The binder covered a largely helical surface of an ArsR family transcriptional regulator, formed by a stretch near the N-terminus that mixes charged and nonpolar side chains and a more hydrophobic stretch near the C-terminus. None of these binders was made or assayed, so every structure and outcome is a prediction.

Target sequence: MSESVYKALADATRRRILKLLGERPMTAGEIAEKFSLAKSTLSGHFMVLKNADLIQEERRGATIVYSLNLSVVDETMAALMDLFKVGKSSSMEEPELS

Starting minibinder, 94 residues: SEERFLSGLTKEEYREREQNIKTPLDLMDEIRYLVFEFPPGTEEKFKEFGEFVRENRDLPPEEAAEKLREFYREKNPEGLEEAEILIRIFENMQ

Structure prediction before any mutation:
Amino acid sequence: MSESVYKALADATRRRILKLLGERPMTAGEIAEKFSLAKSTLSGHFMVLKNADLIQEERRGATIVYSLNLSVVDETMAALMDLFKVGKSSSMEEPELS
Amino acid sequence: SEERFLSGLTKEEYREREQNIKTPLDLMDEIRYLVFEFPPGTEEKFKEFGEFVRENRDLPPEEAAEKLREFYREKNPEGLEEAEILIRIFENMQ
């Protein structure tokens, strides 16, 4: 897992953005409303998240809709689970994948 | 009106935890809470990491980082490189 993913997760606002997008895709305006923040404040956060490939954007007319990049998020979650299972042998990996 | 985050914390409680990130252990603990949606009773699978954090969160940051390296060398050597990355990220946040 690349350092850019860990950098993206290090900031509390970016973690909260990911949680919101886990519920559904959202526009920058919708996200800004949830945080009571200006869109300009969030634009840097979106850039870091996009650089880590954790989110993707889709243009719908004049509006941009953000969503999770599910394949990257799934890979990230699996890697973080392995990171935090400290003290377990590797023989216990993935007892339930389905 | 108020929403809980994945950790079960309110917005105000989350702000207070963020203000208390004083060591690389705190950073890793916050990432752990975000990315793991554990139902009650699954915390035991990660109890060893949680106990390690609790025992060492009051250390100065450099000592906490060295304890984290030592813990990973012994308990999860394959995760040591990731732990080093997170230590470096924490240090760049200072």

Each candidate was built from the best design so far, the incumbent, and compared with it. The first carried R32→L + K45→Y + E82→L. R32 in helix 2 lay against target F84, the loop residue K45 had no steady partner, and E82 in helix 5 met target Y6 and L83. Predicted binding was far weaker, and the starting design was kept. No reliable complex emerged, so the contacts could not show which substitution was responsible.

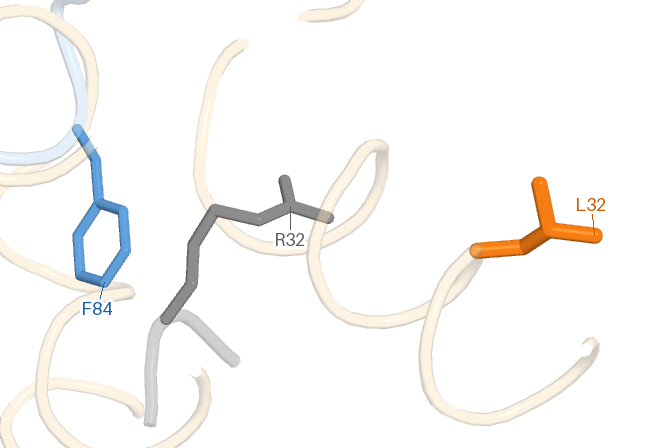
R32→L is overlaid on the earlier pose beside target F84, with the old side chain gray, the new one orange and the target blue. Only one of the repeated predictions is pictured each time, with dashes for its possible hydrogen bonds; a bond that most other predictions lack is treated as absent in the text.

The second candidate was L34→S + F36→Y. L34 in helix 2 rested against target R15, while F36 in the following loop made no consistent contact. The pair came out ahead in the prediction and became the incumbent. S34 still met R15, Y36 remained without a steady partner, and binder I89 lost contact with target K7. A small polar side chain may suit the charged arginine better than leucine does, though neither substitution was tried alone.

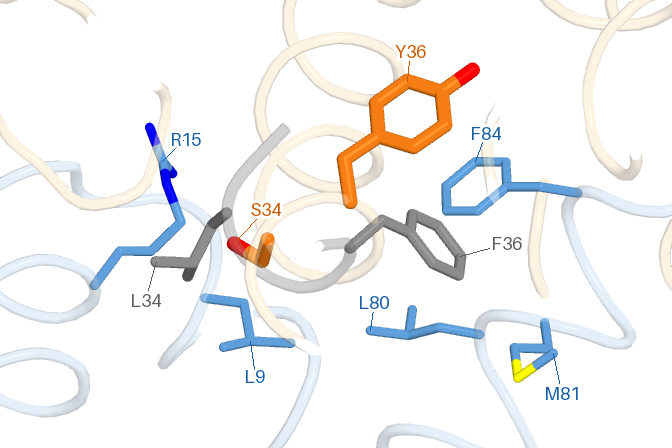
L34→S + F36→Y is shown with target L9, R15, L80, M81 and F84.

F38→Y added a hydroxyl to a loop residue that touched target M77. This substitution was predicted to boost binding and was carried forward. The binder shifted, and Y38 lay against target M81. Tyrosine keeps the aromatic ring while offering water a polar tip, which may have suited a partly exposed position.

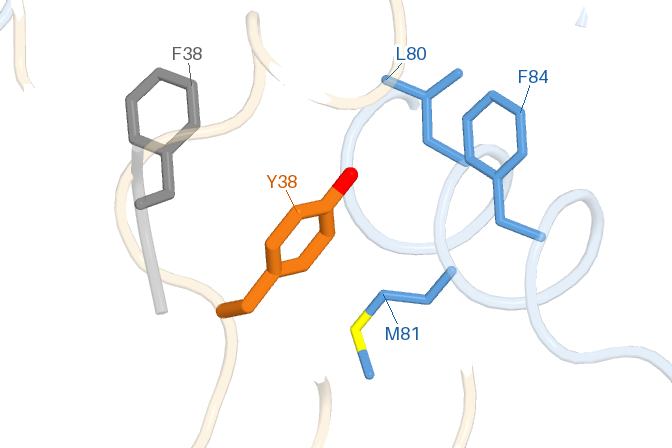
F38→Y is shown near target L80, M81 and F84, with the old binder overlaid on the new pose.

Next came F5→I + V35→L. The loop residue F5 contacted target R16, and V35 in helix 2 contacted target L80. Predicted binding was essentially unchanged, so the incumbent stayed. In a shifted pose, I5 had no steady partner, while L35 reached target M77 as well as L80. A loss and a gain may have cancelled, or both may have mattered little.

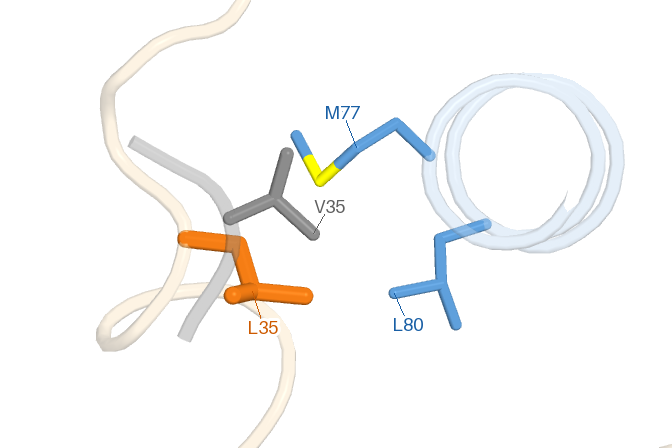
V35→L is shown with target M77 and L80.

L6→F enlarged a loop residue that only grazed target K19. The candidate came out level in the prediction and was not adopted. The phenylalanine made equally slight contact with K19, suggesting that its extra bulk found little surface to cover.

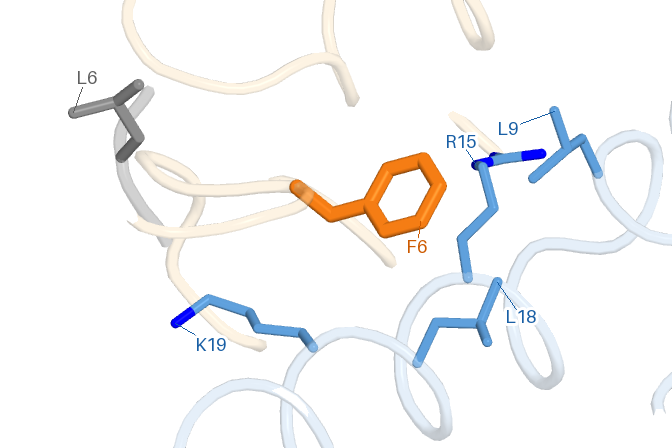
L6→F is shown near target L9, R15, L18 and K19, with the old binder overlaid on the new pose.

F5→M replaced the ring beside target R16 with a flexible side chain. It was computed to be neutral, leaving the incumbent in place. Like isoleucine before it, methionine made no lasting target contact. Together, these candidates suggested that the ring's contact with R16 contributed little.

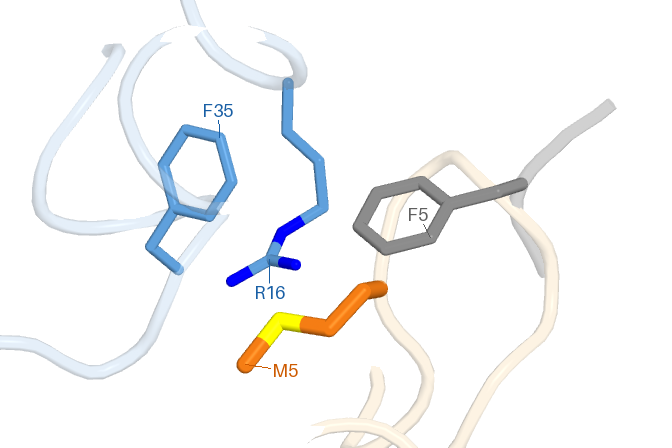
F5→M is shown near target R16 and F35, with the old binder overlaid on the new pose.

F49→R changed a helix 3 residue that sat against target F84. This candidate was far inferior by the score and was set aside. The binder could no longer be placed confidently on the target. The likely reason was that a charge, which is costly to remove from water, had replaced a ring in a hydrophobic contact.

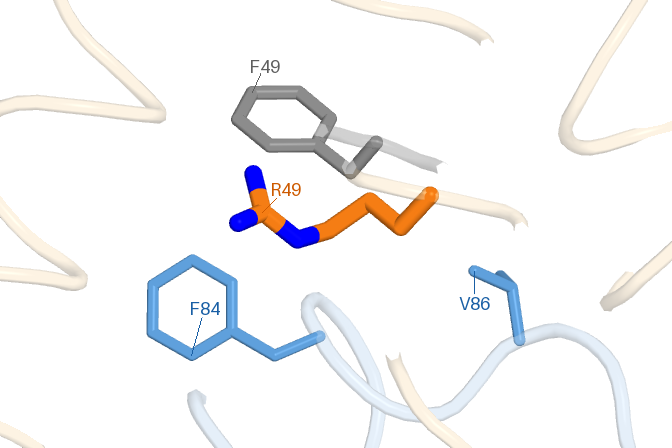
F49→R is shown with target F84 and V86.

E30→Y + V35→I altered helix 2, where E30 formed a salt bridge with target R15 and V35 touched target L80. The pair fell far behind in the prediction and was dropped. Y30 lay against target A10 and R15 and hydrogen-bonded to the backbone of target A12, while I35 still met L80. With the pose shifted, binder Y14 gained a hydrogen bond to target R15, but binder Y38 and I85 parted from target M81 and Y6, respectively. The larger side chains may have displaced the binder at the expense of packing elsewhere.

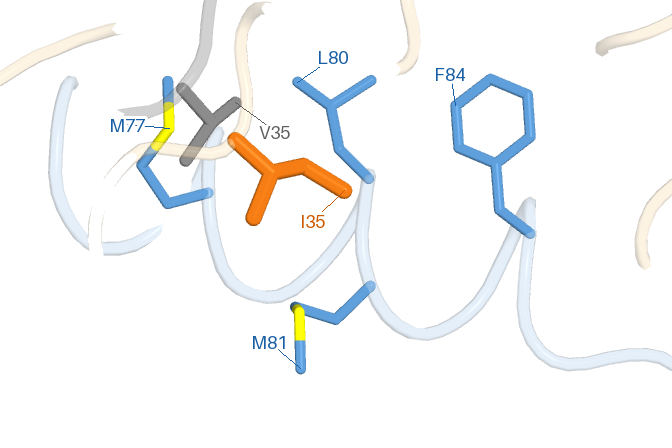
V35→I is shown among target M77, L80, M81 and F84.

F49→D put a short acidic side chain in place of the ring that met target F84. Predicted binding was much weaker, and F49 was retained. As with arginine, no dependable pose was found. That opposite charges fared alike pointed to a need for nonpolar bulk here, whether to cover F84 or to support the binder's own fold.

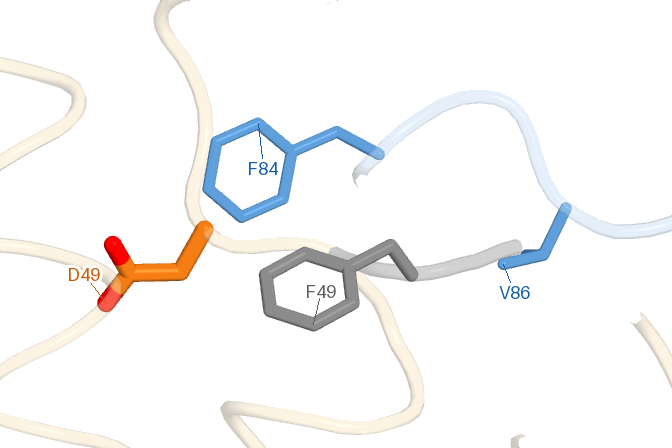
F49→D is overlaid on the earlier pose beside target F84 and V86.

The tenth candidate combined K45→E + E82→D. In the incumbent, K45 lay alongside target K85, and E82 touched target Y6. The combination was computed to be favorable and took over as incumbent. E45 formed a salt bridge with K85, and binder D82 added a hydrogen bond to its contact with Y6. Turning like charges into an attractive pair plausibly helped, although the hydrogen bond could also have contributed.

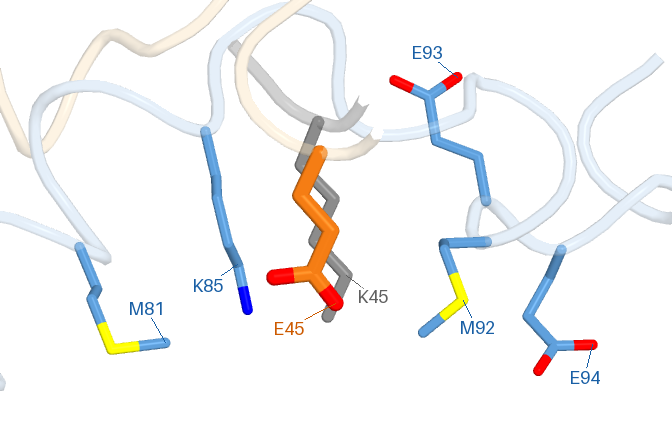
K45→E is shown with target M81, K85, M92, E93 and E94.

In Y33→F + D82→P, the helix 2 tyrosine had no steady target contact, and the aspartate was hydrogen-bonded to target Y6. These substitutions were predicted to diminish binding and were not kept. P82 touched target Y6 and L83 without that bond. The pose moved, separating binder Y38 from target M77 and M81, and binder P39 from M81. Proline lacks a polar side chain and constrains the backbone, either of which might have altered how the binder sat.

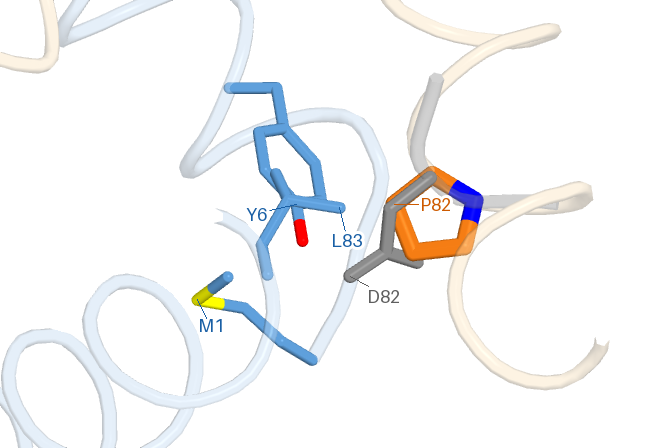
D82→P is shown with target M1, Y6 and L83.

E30→S + K75→M + D82→E changed three residues that made polar contacts. E30 paired with target R15, K75 in helix 4 shared a backbone hydrogen bond with target G87, and binder D82 bonded to target Y6. Predicted binding was stronger, and this candidate became the incumbent. S30 only brushed R15, M75 skimmed target V86 and G87, and the restored E82 lay against target Y6 and L83.

The pose also shifted. Binder Y38 and P39 lost their contacts with the target methionines, while binder Y36 settled against target L80 and hydrogen-bonded to the backbone of target M77 and M81. This anchoring may have outweighed the losses, but it could not be traced to any single substitution.

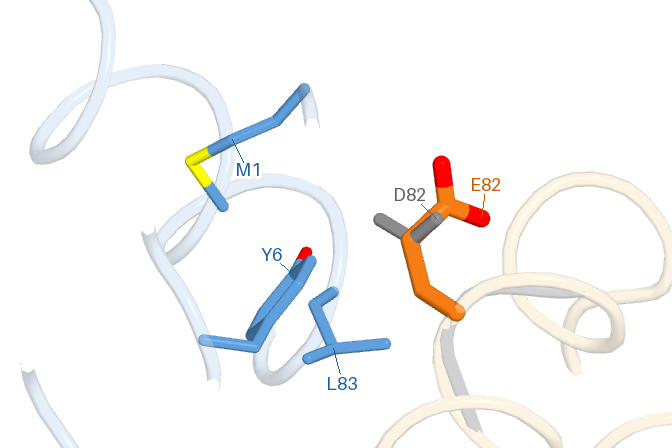
D82→E is shown with target M1, Y6 and L83.

S30→D + E48→T + L86→M followed. S30 was in marginal contact with target R15, E48 in helix 3 touched target V86 and hydrogen-bonded to target S89, and L86 in helix 5 met target Y6. The set was computed to be strongly unfavorable and was discarded. D30 made a salt bridge with R15 and M86 stayed against Y6, but T48 kept only the valine contact. Binder N76 also lost its hydrogen bond to the backbone of target L83. The lost bonds may have counted for more than the new salt bridge.

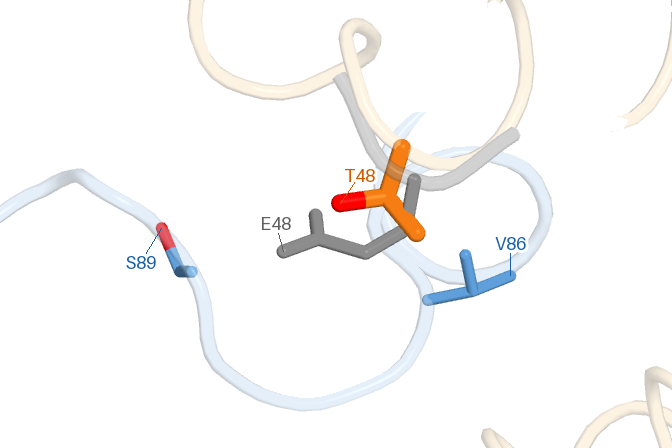
E48→T is shown with target V86 and S89.

E48→V + L86→V revisited the glutamate beside target V86 and S89 and the leucine against target Y6. It came out far behind the incumbent in the prediction. Both valines preserved the nonpolar contacts, and binder E45 and F46 gained contact with target K85, but the bond to S89 was again absent. That shared loss was one possible cause. Another was the replacement of L86 in both candidates, here by a smaller residue less suited to helices.

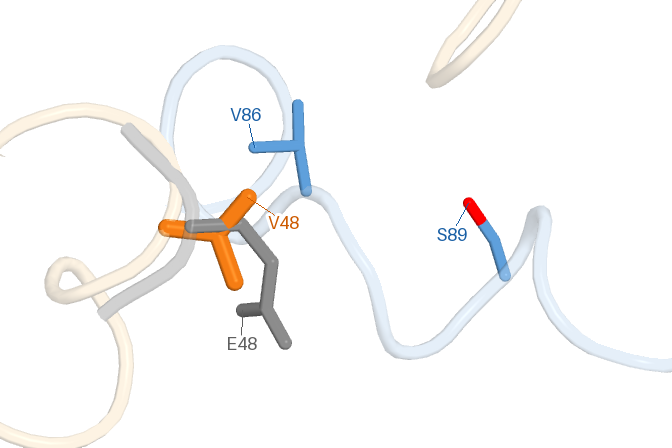
E48→V is shown with target V86 and S89.

Another candidate carried E45→D + F46→I + Y72→R. By then E45 only lightly touched target M81, F84 and K85, while its loop neighbor F46 lay against M81 and F84. Y72 in helix 4 contacted target L83 and V86 and hydrogen-bonded to the L83 backbone. Predicted binding was far weaker, and the incumbent stood. In a shifted pose, D45 met target V86 and I46 had no steady partner. R72 bonded to the backbone of target L83 and K85 but left V86. Binder I31 lost target F84, and binder E37 lost its salt bridge with target K19. Removing two aromatic rings probably loosened the fit around the hydrophobic patch.

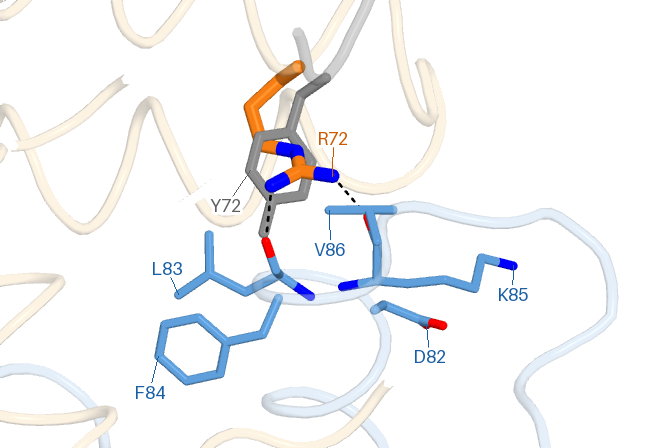
Y72→R is shown with target D82, L83, F84, K85 and V86.

In F46→Y + F49→V + N76→H, both phenylalanines touched target F84, with F46 also reaching target M81. The loop residue N76 contacted target V86 and hydrogen-bonded to the backbone of target D82 and L83. The candidate was greatly inferior by the score and was passed over. Y46 traded M81 for target K85, V49 touched F84 and V86, and H76 lost the bond to L83. Binder M28 also left L83, and the binder's own R15 approached the like-charged target R16. Thinner packing and charge repulsion may both have contributed.

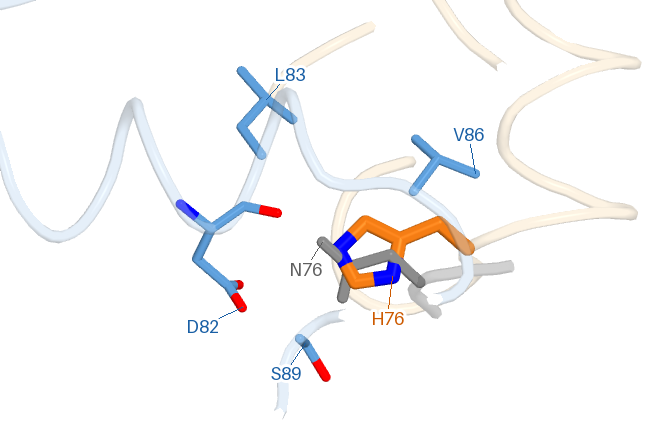
N76→H is shown with target D82, L83, V86 and S89.

R32→F + I85→A + I89→A involved both target stretches. R32 lay against target F84, while in helix 5, I85 met target E3 and Y6, and I89 met target Y6 and K7. The substitutions were predicted to diminish binding sharply and were rejected. F32 still touched F84, but the alanines reached only Y6, and binder Y36 lost its backbone hydrogen bonds and its contact with target L80. Alanine was probably too small to cover the N-terminal helix, though an effect of F32 could not be excluded.

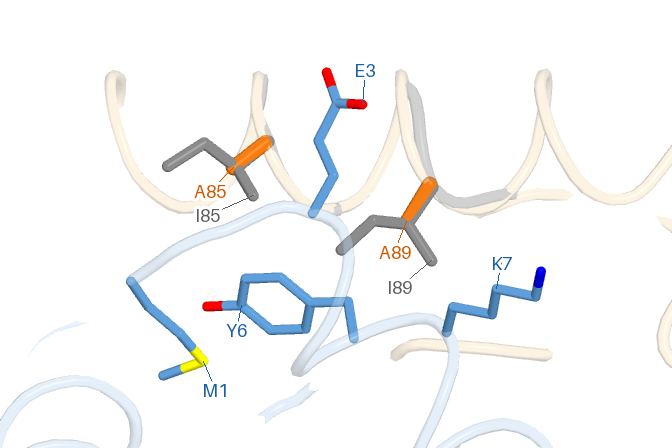
I85→A + I89→A is shown near target M1, E3, Y6 and K7, with the old binder overlaid on the new pose.

The best design overall was the twelfth candidate, which differed from the start by E30→S + L34→S + F36→Y + F38→Y + K45→E + K75→M. Its predicted binding was far stronger than that of the starting design, and its interface was modelled with confidence.

Final sequence: SEERFLSGLTKEEYREREQNIKTPLDLMDSIRYSVYEYPPGTEEEFKEFGEFVRENRDLPPEEAAEKLREFYREMNPEGLEEAEILIRIFENMQ

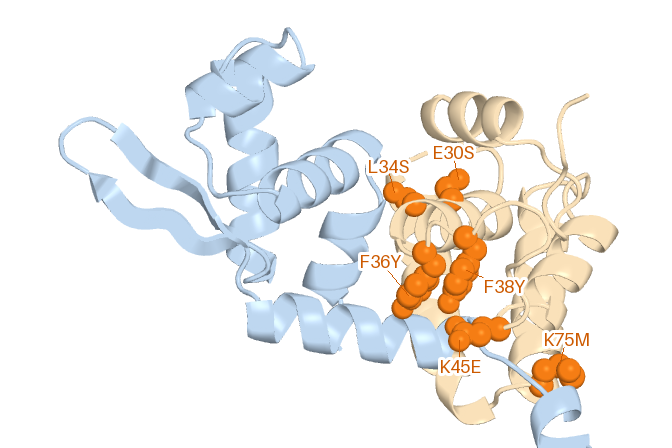
The final complex is shown with the target pale blue, the binder pale orange and the side chains that differ from the start as orange spheres.

The predictions favored a binder that enclosed the target's hydrophobic L80, L83, F84 and V86 with nonpolar and aromatic side chains, supplied by M28, I31, V35, F46, F49, F71 and Y72. Of these, F49 had the most direct support. Around this patch, binder Y36, Y72 and N76 offered hydrogen bonds to the target backbone, and E48 offered one to target S89. Target Y6 was best covered by bulky aliphatic residues at binder positions 85, 86 and 89, with either acidic residue at 82. Near the basic target R15 and K19, the preferred design had small polar residues at 30 and 34 and a glutamate at 37, while binder positions 5 and 6 tolerated the nonpolar replacements tried.

The clearest thing to avoid was a charge at binder position 49. With less certainty, because the substitutions came in groups, the predictions also disfavored removing the rings at 46 and 72, shrinking the aliphatic side chains of helix 5, placing proline at 82, and replacing R32, E48 or N76. A new salt bridge or hydrogen bond was no guarantee of stronger predicted binding when contacts elsewhere were lost with it.